User: The target is a four helix bundle protein with this sequence: MAVQNVKELIVYQKAYQQAMEFFGISKQFPSEETFALTSQGRRASRSVCQNLREAWAKRRYEAHFISKLTDCDGENSETDTCWDFARDCNYITDEKHLDMTNLNHEVGKMLGAMLKSPGKFLLIPAA

The starting minibinder is: SALKEAKKLLKELNEALKNNPEAKEGKKFLKRSLKKFKKIKKKAGDDPAAKLILKMVAMAAFALKQQIKRQEKKKKREKAAQ

A model of the two together, with the target as the first chain:
Amino acid sequence: MAVQNVKELIVYQKAYQQAMEFFGISKQFPSEETFALTSQGRRASRSVCQNLREAWAKRRYEAHFISKLTDCDGENSETDTCWDFARDCNYITDEKHLDMTNLNHEVGKMLGAMLKSPGKFLLIPAA
Amino acid sequence: SALKEAKKLLKELNEALKNNPEAKEGKKFLKRSLKKFKKIKKKAGDDPAAKLILKMVAMAAFALKQQIKRQEKKKKREKAAQ
């Protein structure tokens, strides 16, 4: 059955996990980051989830589905950058950075696979 | 000093992020800010306090760049819908 809840997708579950990790970890970031790293990372990581839901809602049209998945890919890349800054500013350890960038890479790979073969996910037009 | 200049630039970038300037003005500000960043970084050398603030500056500049990019993307989509 091709129709399923977006929350059942492994890519969504991993993206949600990443968003929750960034939320929790960023609580320790200094107040100077309020409008910068904290805000940007929370927005970007959450937007991966939001854009996946929008992509799922738009599966009747391939171009719209691909457009929203491309948005997911962009937001996931932005989240990856935020993990790099968190390490480089000494807010997280190298070990935590590796864990989070591995999670980010898993999301990116799944998004890439979906973008390469979107037809598997498209809704069949009503007859 | 390099540290003082870095802190001032960080404050300016944070203010811009808070105020969310129009994309054209934000781009001009970001360009000037990146030029200042390079000069301050060269002046700072290996000063650990200045280097840390400059990493925060780099993050703030990245955040502003993404904010501008979102504005431009929204504008482009609105234009296409007309």
């Amino acid at each position: 059955m091709a129709v399923q809840n977006v929350k059942e997708l492994i890519v969504y579950q991993k993206a949600y996990q990443q968003a929750m990790e960034f939320f929790g970890i960023s609580k320790q970031f200094p107040s100077e980051e309020t409008f910068a790293l904290t805000s940007q990372g929370r927005r970007a990581s959450r937007s991966v989830c939001q854009n996946l839901r929008e992509a799922w809602a738009k599966r009747r049209y391939e171009a719209h589905f691909i457009s929203k998945l491309t948005d997911c890919d962009g937001e996931n890349s932005e989240t990856d950058t935020c993990w790099d800054f968190a390490r480089d500013c000494n807010y997280i350890t190298d070990e935590k950075h590796l864990d989070m960038t591995n999670l980010n890479h898993e999301v990116g790979k799944m998004l890439g696979a979906m973008l390469k073969s979107p037809g598997k996910f498209l809704l069949i037009p009503a007859a | 000093s390099a540290l003082k200049e870095a802190k001032k630039l960080l404050k300016e970038l944070n203010e811009a992020l808070k105020n969310n300037p129009e994309a054209k003005e934000g781009k001009k500000f970001l360009k000037r800010s990146l030029k200042k960043f390079k000069k301050i970084k060269k002046k700072a050398g290996d000063d650990p306090a200045a280097k840390l603030i400059l990493k925060m500056v780099a993050m703030a500049a990245f955040a502003l760049k993404q904010q501008i990019k979102r504005q431009e993307k929204k504008k482009k989509r609105e234009k296409a819908a007309q």

All structures and effects on binding here are computed predictions, not laboratory measurements. What happens on changing the binder's lysine 18 to valine?

Model: This substitution is predicted to be very damaging. Lys18, on the binder's first helix, rests against the target's Phe35, and with valine the binder has no reliable placement. That one contact does not explain so large an effect.

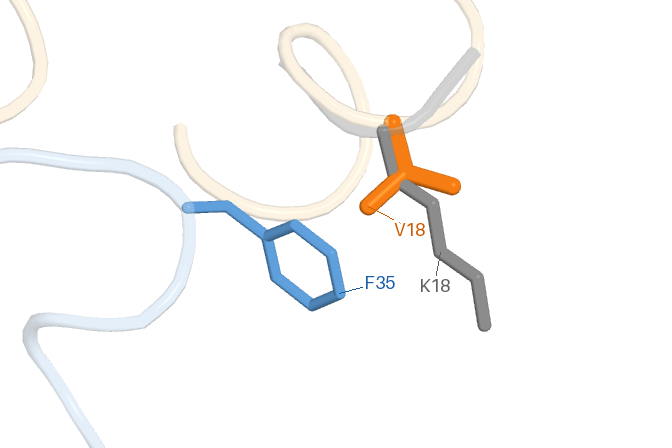
Lysine 18 to valine near target Phe35, overlaid on the earlier pose, with the old side chain gray, the new one orange and target residues blue. Each close-up shows one of several predicted models, with close polar atoms joined by dashes; only those that persist from model to model count as bonds in the text.

User: What about lysine 55 to glutamine, alanine 58 to serine and arginine 70 to lysine?

Model: Together they are predicted to weaken binding greatly. In the current lead, Lys55 hydrogen-bonds to the backbone of target Asp88, Ala58 meets target Phe85, and Arg70 forms a salt bridge with target Glu78. No convincing complex emerges, and no single substitution can be blamed.

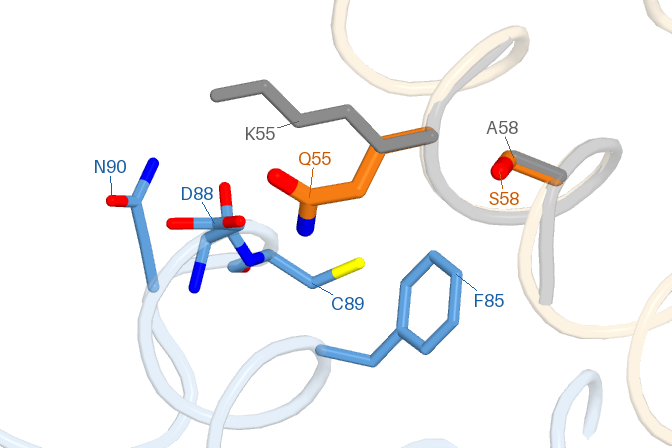
Lysine 55 to glutamine and alanine 58 to serine, overlaid on the earlier pose, with target Phe85, Asp88 and Cys89.

User: And leucine 17 to serine, alanine 58 to serine and glutamine 66 to tyrosine?

Model: The combination is predicted to be very harmful. Leu17 normally covers target Phe35 and Ala36, while Gln66 lies against target Glu78. The serines may bring hydroxyls onto nonpolar surfaces and tyrosine adds bulk, but the new arrangement is uncertain.

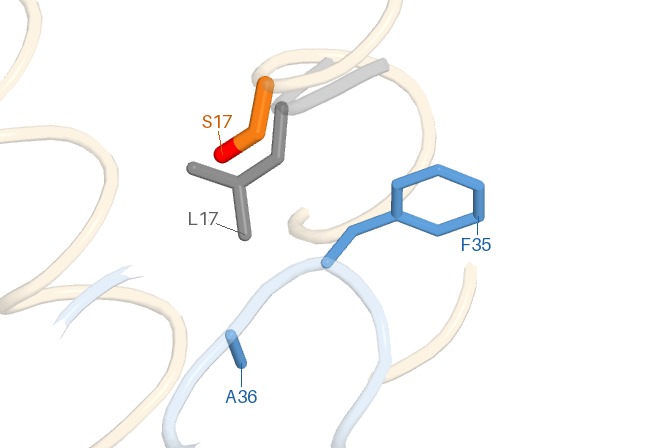
Leucine 17 to serine, overlaid on the earlier pose, with target Phe35 and Ala36.

User: How does phenylalanine 62 to isoleucine fare?

Model: Binding is predicted to weaken sharply. Phe62, on the binder's third helix, spans target Glu78, Thr81 and Phe85. Shorter, branched isoleucine probably cannot cover the same surface as the flat ring, and the design finds no dependable fit.

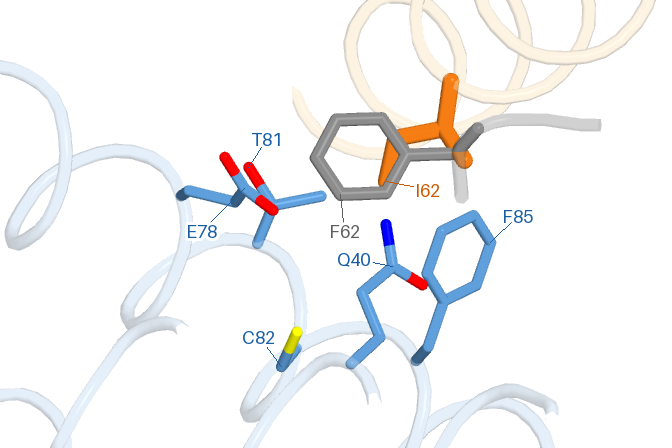
Phenylalanine 62 to isoleucine, with target Glu78, Thr81 and Phe85.

User: What does glutamine 66 to arginine do?

Model: It is predicted to be highly damaging. Gln66 touches target Glu78, so a positive charge might seem suitable, yet the docking becomes uncertain. Arginine may be too long here, or unfavorable one turn from the binder's own Arg70.

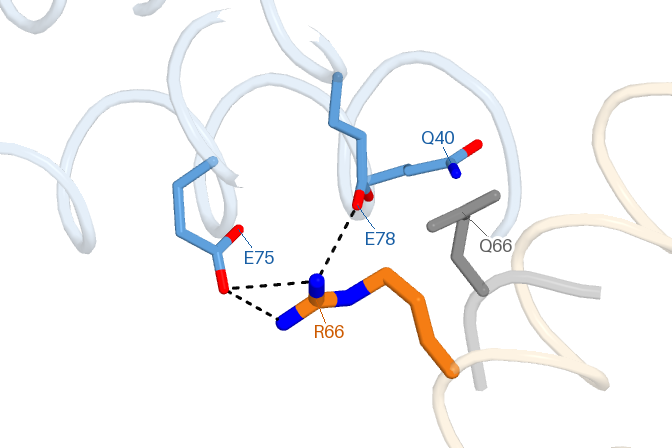
Glutamine 66 to arginine, with target Gln40, Glu75 and Glu78.

User: What about phenylalanine 62 to tyrosine, arginine 70 to methionine and lysine 73 to glutamine?

Model: This set is predicted to weaken binding severely. Neutral replacements cannot keep the salt bridges from Arg70 to target Glu78 and from Lys73 to target Asp71, and tyrosine adds a hydroxyl to an interface ring. Any of these could contribute to the lack of a clear binding mode.

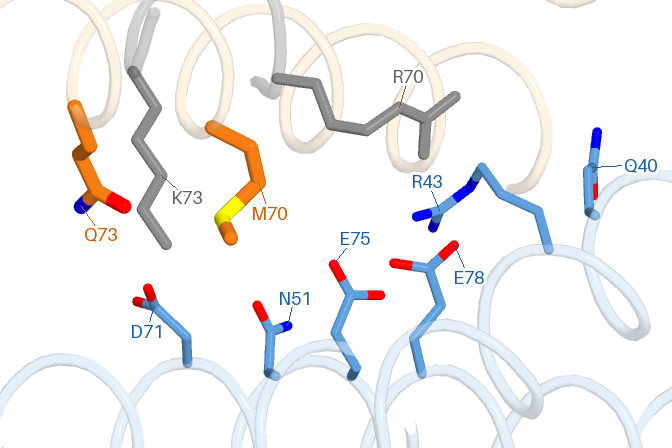
Arginine 70 to methionine and lysine 73 to glutamine, with target Arg43, Asp71 and Glu78.

User: And leucine 34 to isoleucine, methionine 56 to arginine and alanine 61 to leucine?

Model: These are predicted to be harmful. Leu34 and Ala61 make no consistent target contact, and Met56 only grazes a patch including target Glu32 and Glu33. The contacts do not explain why the placement becomes unreliable, though the binder's own packing may be disturbed.

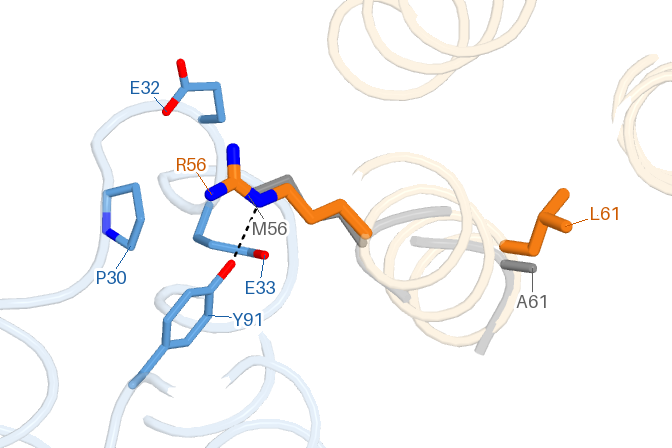
Methionine 56 to arginine and alanine 61 to leucine, with target Pro30, Glu32, Glu33 and Tyr91.

User: How about methionine 56 to lysine, arginine 70 to asparagine and arginine 77 to tyrosine?

Model: Much weaker binding is predicted. The design gives up the salt bridges from Arg70 to target Glu78 and from Arg77 to target Asp71, and adds a charge at position 56. It yields no trustworthy complex, and the three effects cannot be separated.

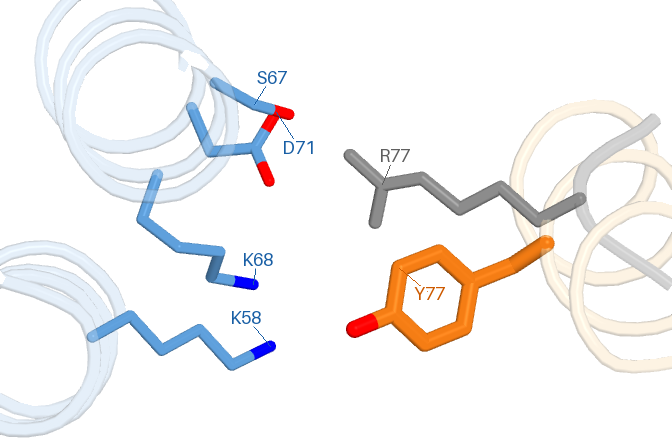
Arginine 77 to tyrosine, overlaid on the earlier pose, with target Ser67, Lys68 and Asp71.

User: What happens with arginine 77 to valine?

Model: It is predicted to be tolerated, with essentially no change. Valine makes no lasting target contact, so the salt bridge to target Asp71 goes, but so does a possible repulsion from target Lys68, and these may offset each other. Binder Ala63 also picks up target Ala36. The substitution is not carried forward.

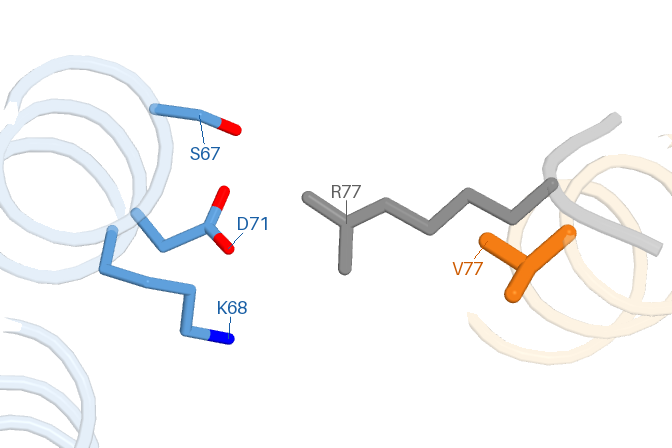
Arginine 77 to valine, with target Ser67, Lys68 and Asp71.

User: And lysine 55 to isoleucine?

Model: That is predicted to be very harmful. Lys55 lies along target Asp88 and Cys89 and donates a hydrogen bond to the Asp88 backbone. Isoleucine's side chain cannot make that bond, which may be why the binder no longer settles into a definite position.

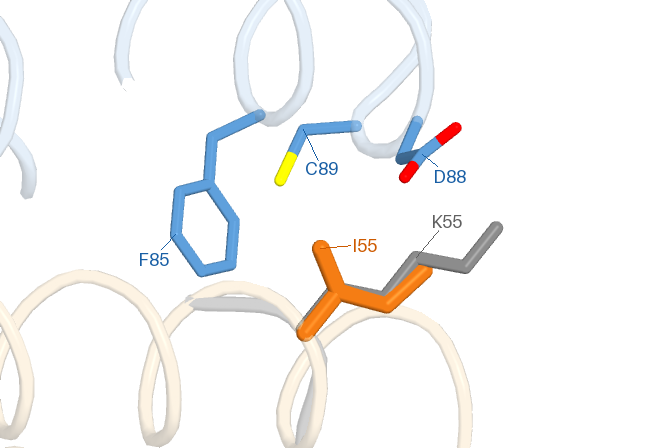
Lysine 55 to isoleucine, overlaid on the earlier pose, with target Phe85, Asp88 and Cys89.

User: What about arginine 77 to serine?

Model: Serine is predicted to weaken binding. The docking becomes doubtful, but losing the salt bridge to target Asp71 cannot be the whole reason, since valine loses it too. The contacts leave the difference unexplained.

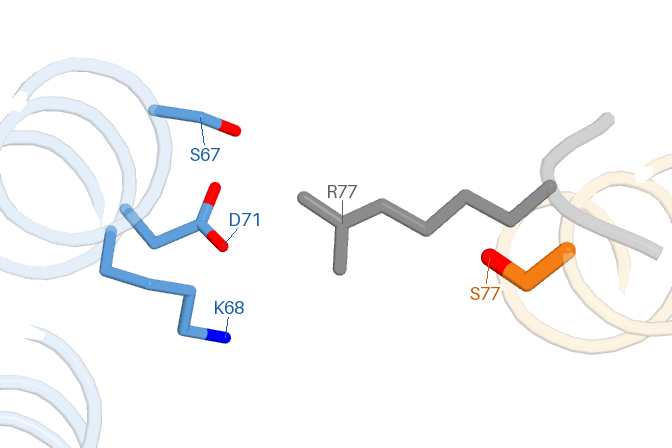
Arginine 77 to serine, with target Ser67, Lys68 and Asp71.

User: How does glutamine 66 to methionine fare?

Model: It is predicted to be advantageous, and this design becomes the current lead. Methionine keeps the contact with target Glu78, while binder Ala63 gains one with target Ala36. A flexible, uncharged side chain may sit well against the carbon portion of the glutamate.

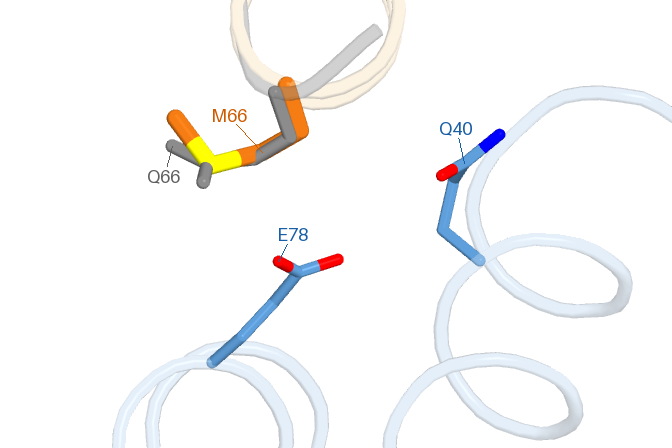
Glutamine 66 to methionine, with target Gln40 and Glu78.

User: What does methionine 59 to phenylalanine do?

Model: This is predicted to strengthen binding, and it joins Met66 in the current lead. Phe59 retains methionine's contacts with target Leu37, Gln40 and Phe85 and also reaches Ala36 and Cys82. The ring appears to fill this largely nonpolar pocket better, although binder Phe62 loses target Phe85 and binder Ala63 loses target Ala36.

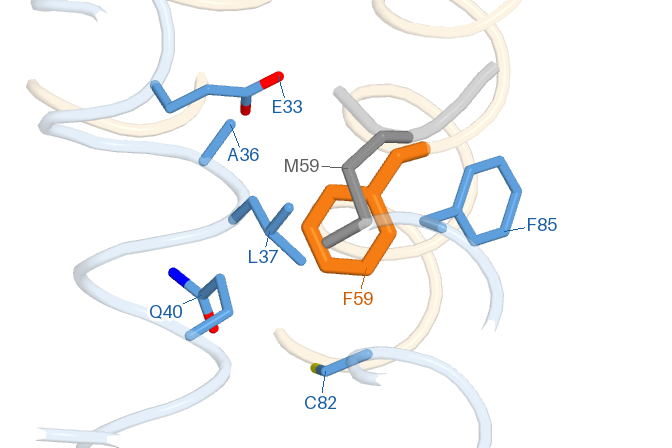
Methionine 59 to phenylalanine, with target Ala36, Leu37, Gln40, Cys82 and Phe85.

User: And alanine 63 to leucine?

Model: The substitution is predicted to be severely damaging. Ala63 sits against target Gln40, one turn from binder Phe59. There is probably little room beyond a methyl group, and with leucine no credible fit is found.

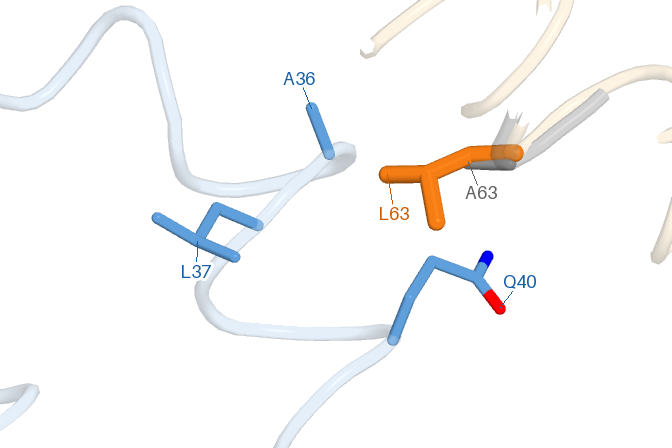
Alanine 63 to leucine, with target Ala36, Leu37 and Gln40.

User: What about leucine 10 to phenylalanine, lysine 18 to valine and methionine 66 to glutamine?

Model: Together they are predicted to be helpful, and all three enter the current lead. Leu10 only brushes target Glu32, whereas Phe10 lies against both Glu32 and Ala36. Val18 keeps the contact with target Phe35, and Gln66 that with target Glu78. Binder Arg77 gains a hydrogen bond to target Ser67. Meanwhile, binder Asn14 loses its hydrogen bond to the target's Glu32 backbone, and Leu17 and Met56 lose their packing against target Phe35 and Glu32, respectively.

The new ring is a plausible contributor, but no design isolates it. Context evidently matters, since Val18 alone is predicted to be very damaging in the starting design, and Gln66 undoes an earlier gain.

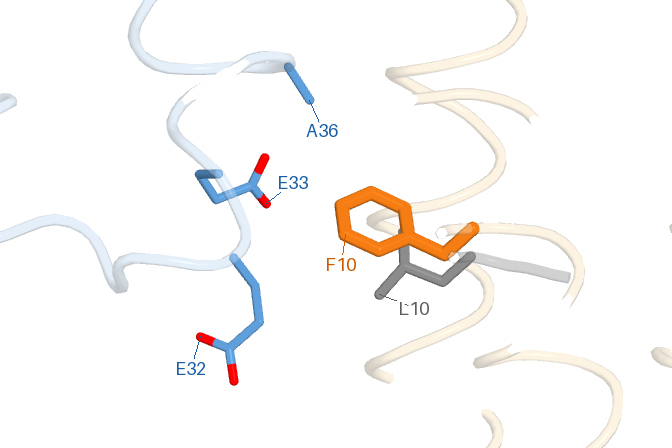
Leucine 10 to phenylalanine, with target Glu32, Glu33 and Ala36.

User: What happens with asparagine 14 to phenylalanine?

Model: Binding is predicted to weaken greatly, so the current lead stands. Asn14 only skims target Glu32, Phe35 and Ala36. A bulky ring may crowd this loop region, though the resulting complex is too uncertain to show it.

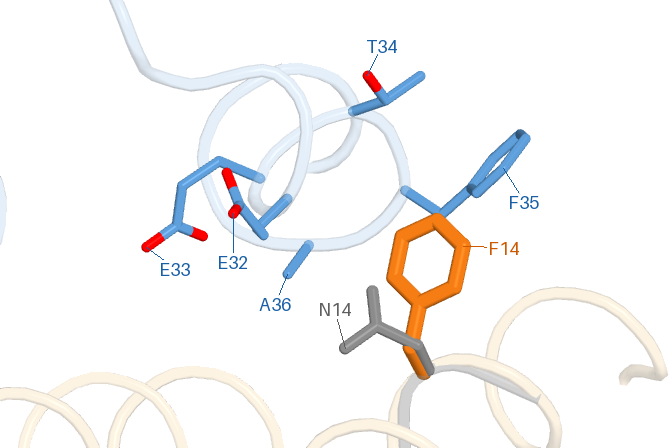
Asparagine 14 to phenylalanine, overlaid on the earlier pose, with target Glu32, Phe35 and Ala36.

User: Which design is best overall, and what does this target want from a binder?

Model: The best design carries leucine 10 to phenylalanine, lysine 18 to valine and methionine 59 to phenylalanine. It is predicted to bind far better than the start, with a confidently modelled interface.

Its sequence is: SALKEAKKLFKELNEALVNNPEAKEGKKFLKRSLKKFKKIKKKAGDDPAAKLILKMVAFAAFALKQQIKRQEKKKKREKAAQ

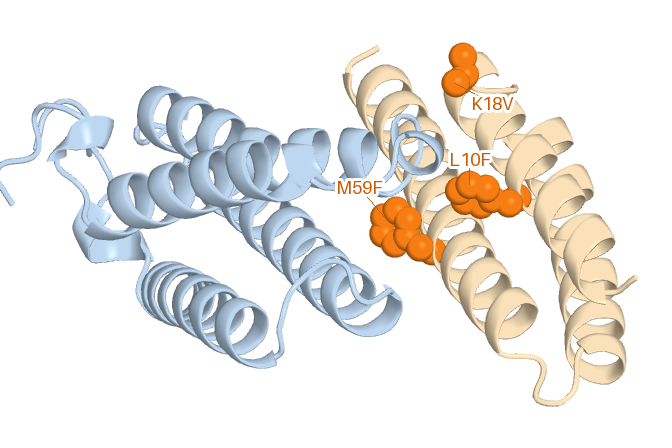
The whole final complex, with the target pale blue, the binder pale orange and side chains that differ from the start as orange spheres.

The predictions favor an interface carried by the binder's third helix. They prefer phenylalanine at 59 in the pocket around target Leu37, Cys82 and Phe85, phenylalanine at 62 against target Glu78 and Thr81, and a small residue at 63. Position 55 suits lysine, which reaches the target's Asp88 backbone, and position 66 suits uncharged methionine or glutamine. The salt bridges from Arg70 and Lys73 seem worth keeping, although these residues change only alongside others. On the first helix, Phe10, Leu17 and Val18 together offer a nonpolar surface to target Glu32, Phe35 and Ala36.

The predictions argue against bulk at 14 or 63, isoleucine at 55 or 62, arginine at 66, serine at 77, and valine at 18 as a lone substitution in the starting design.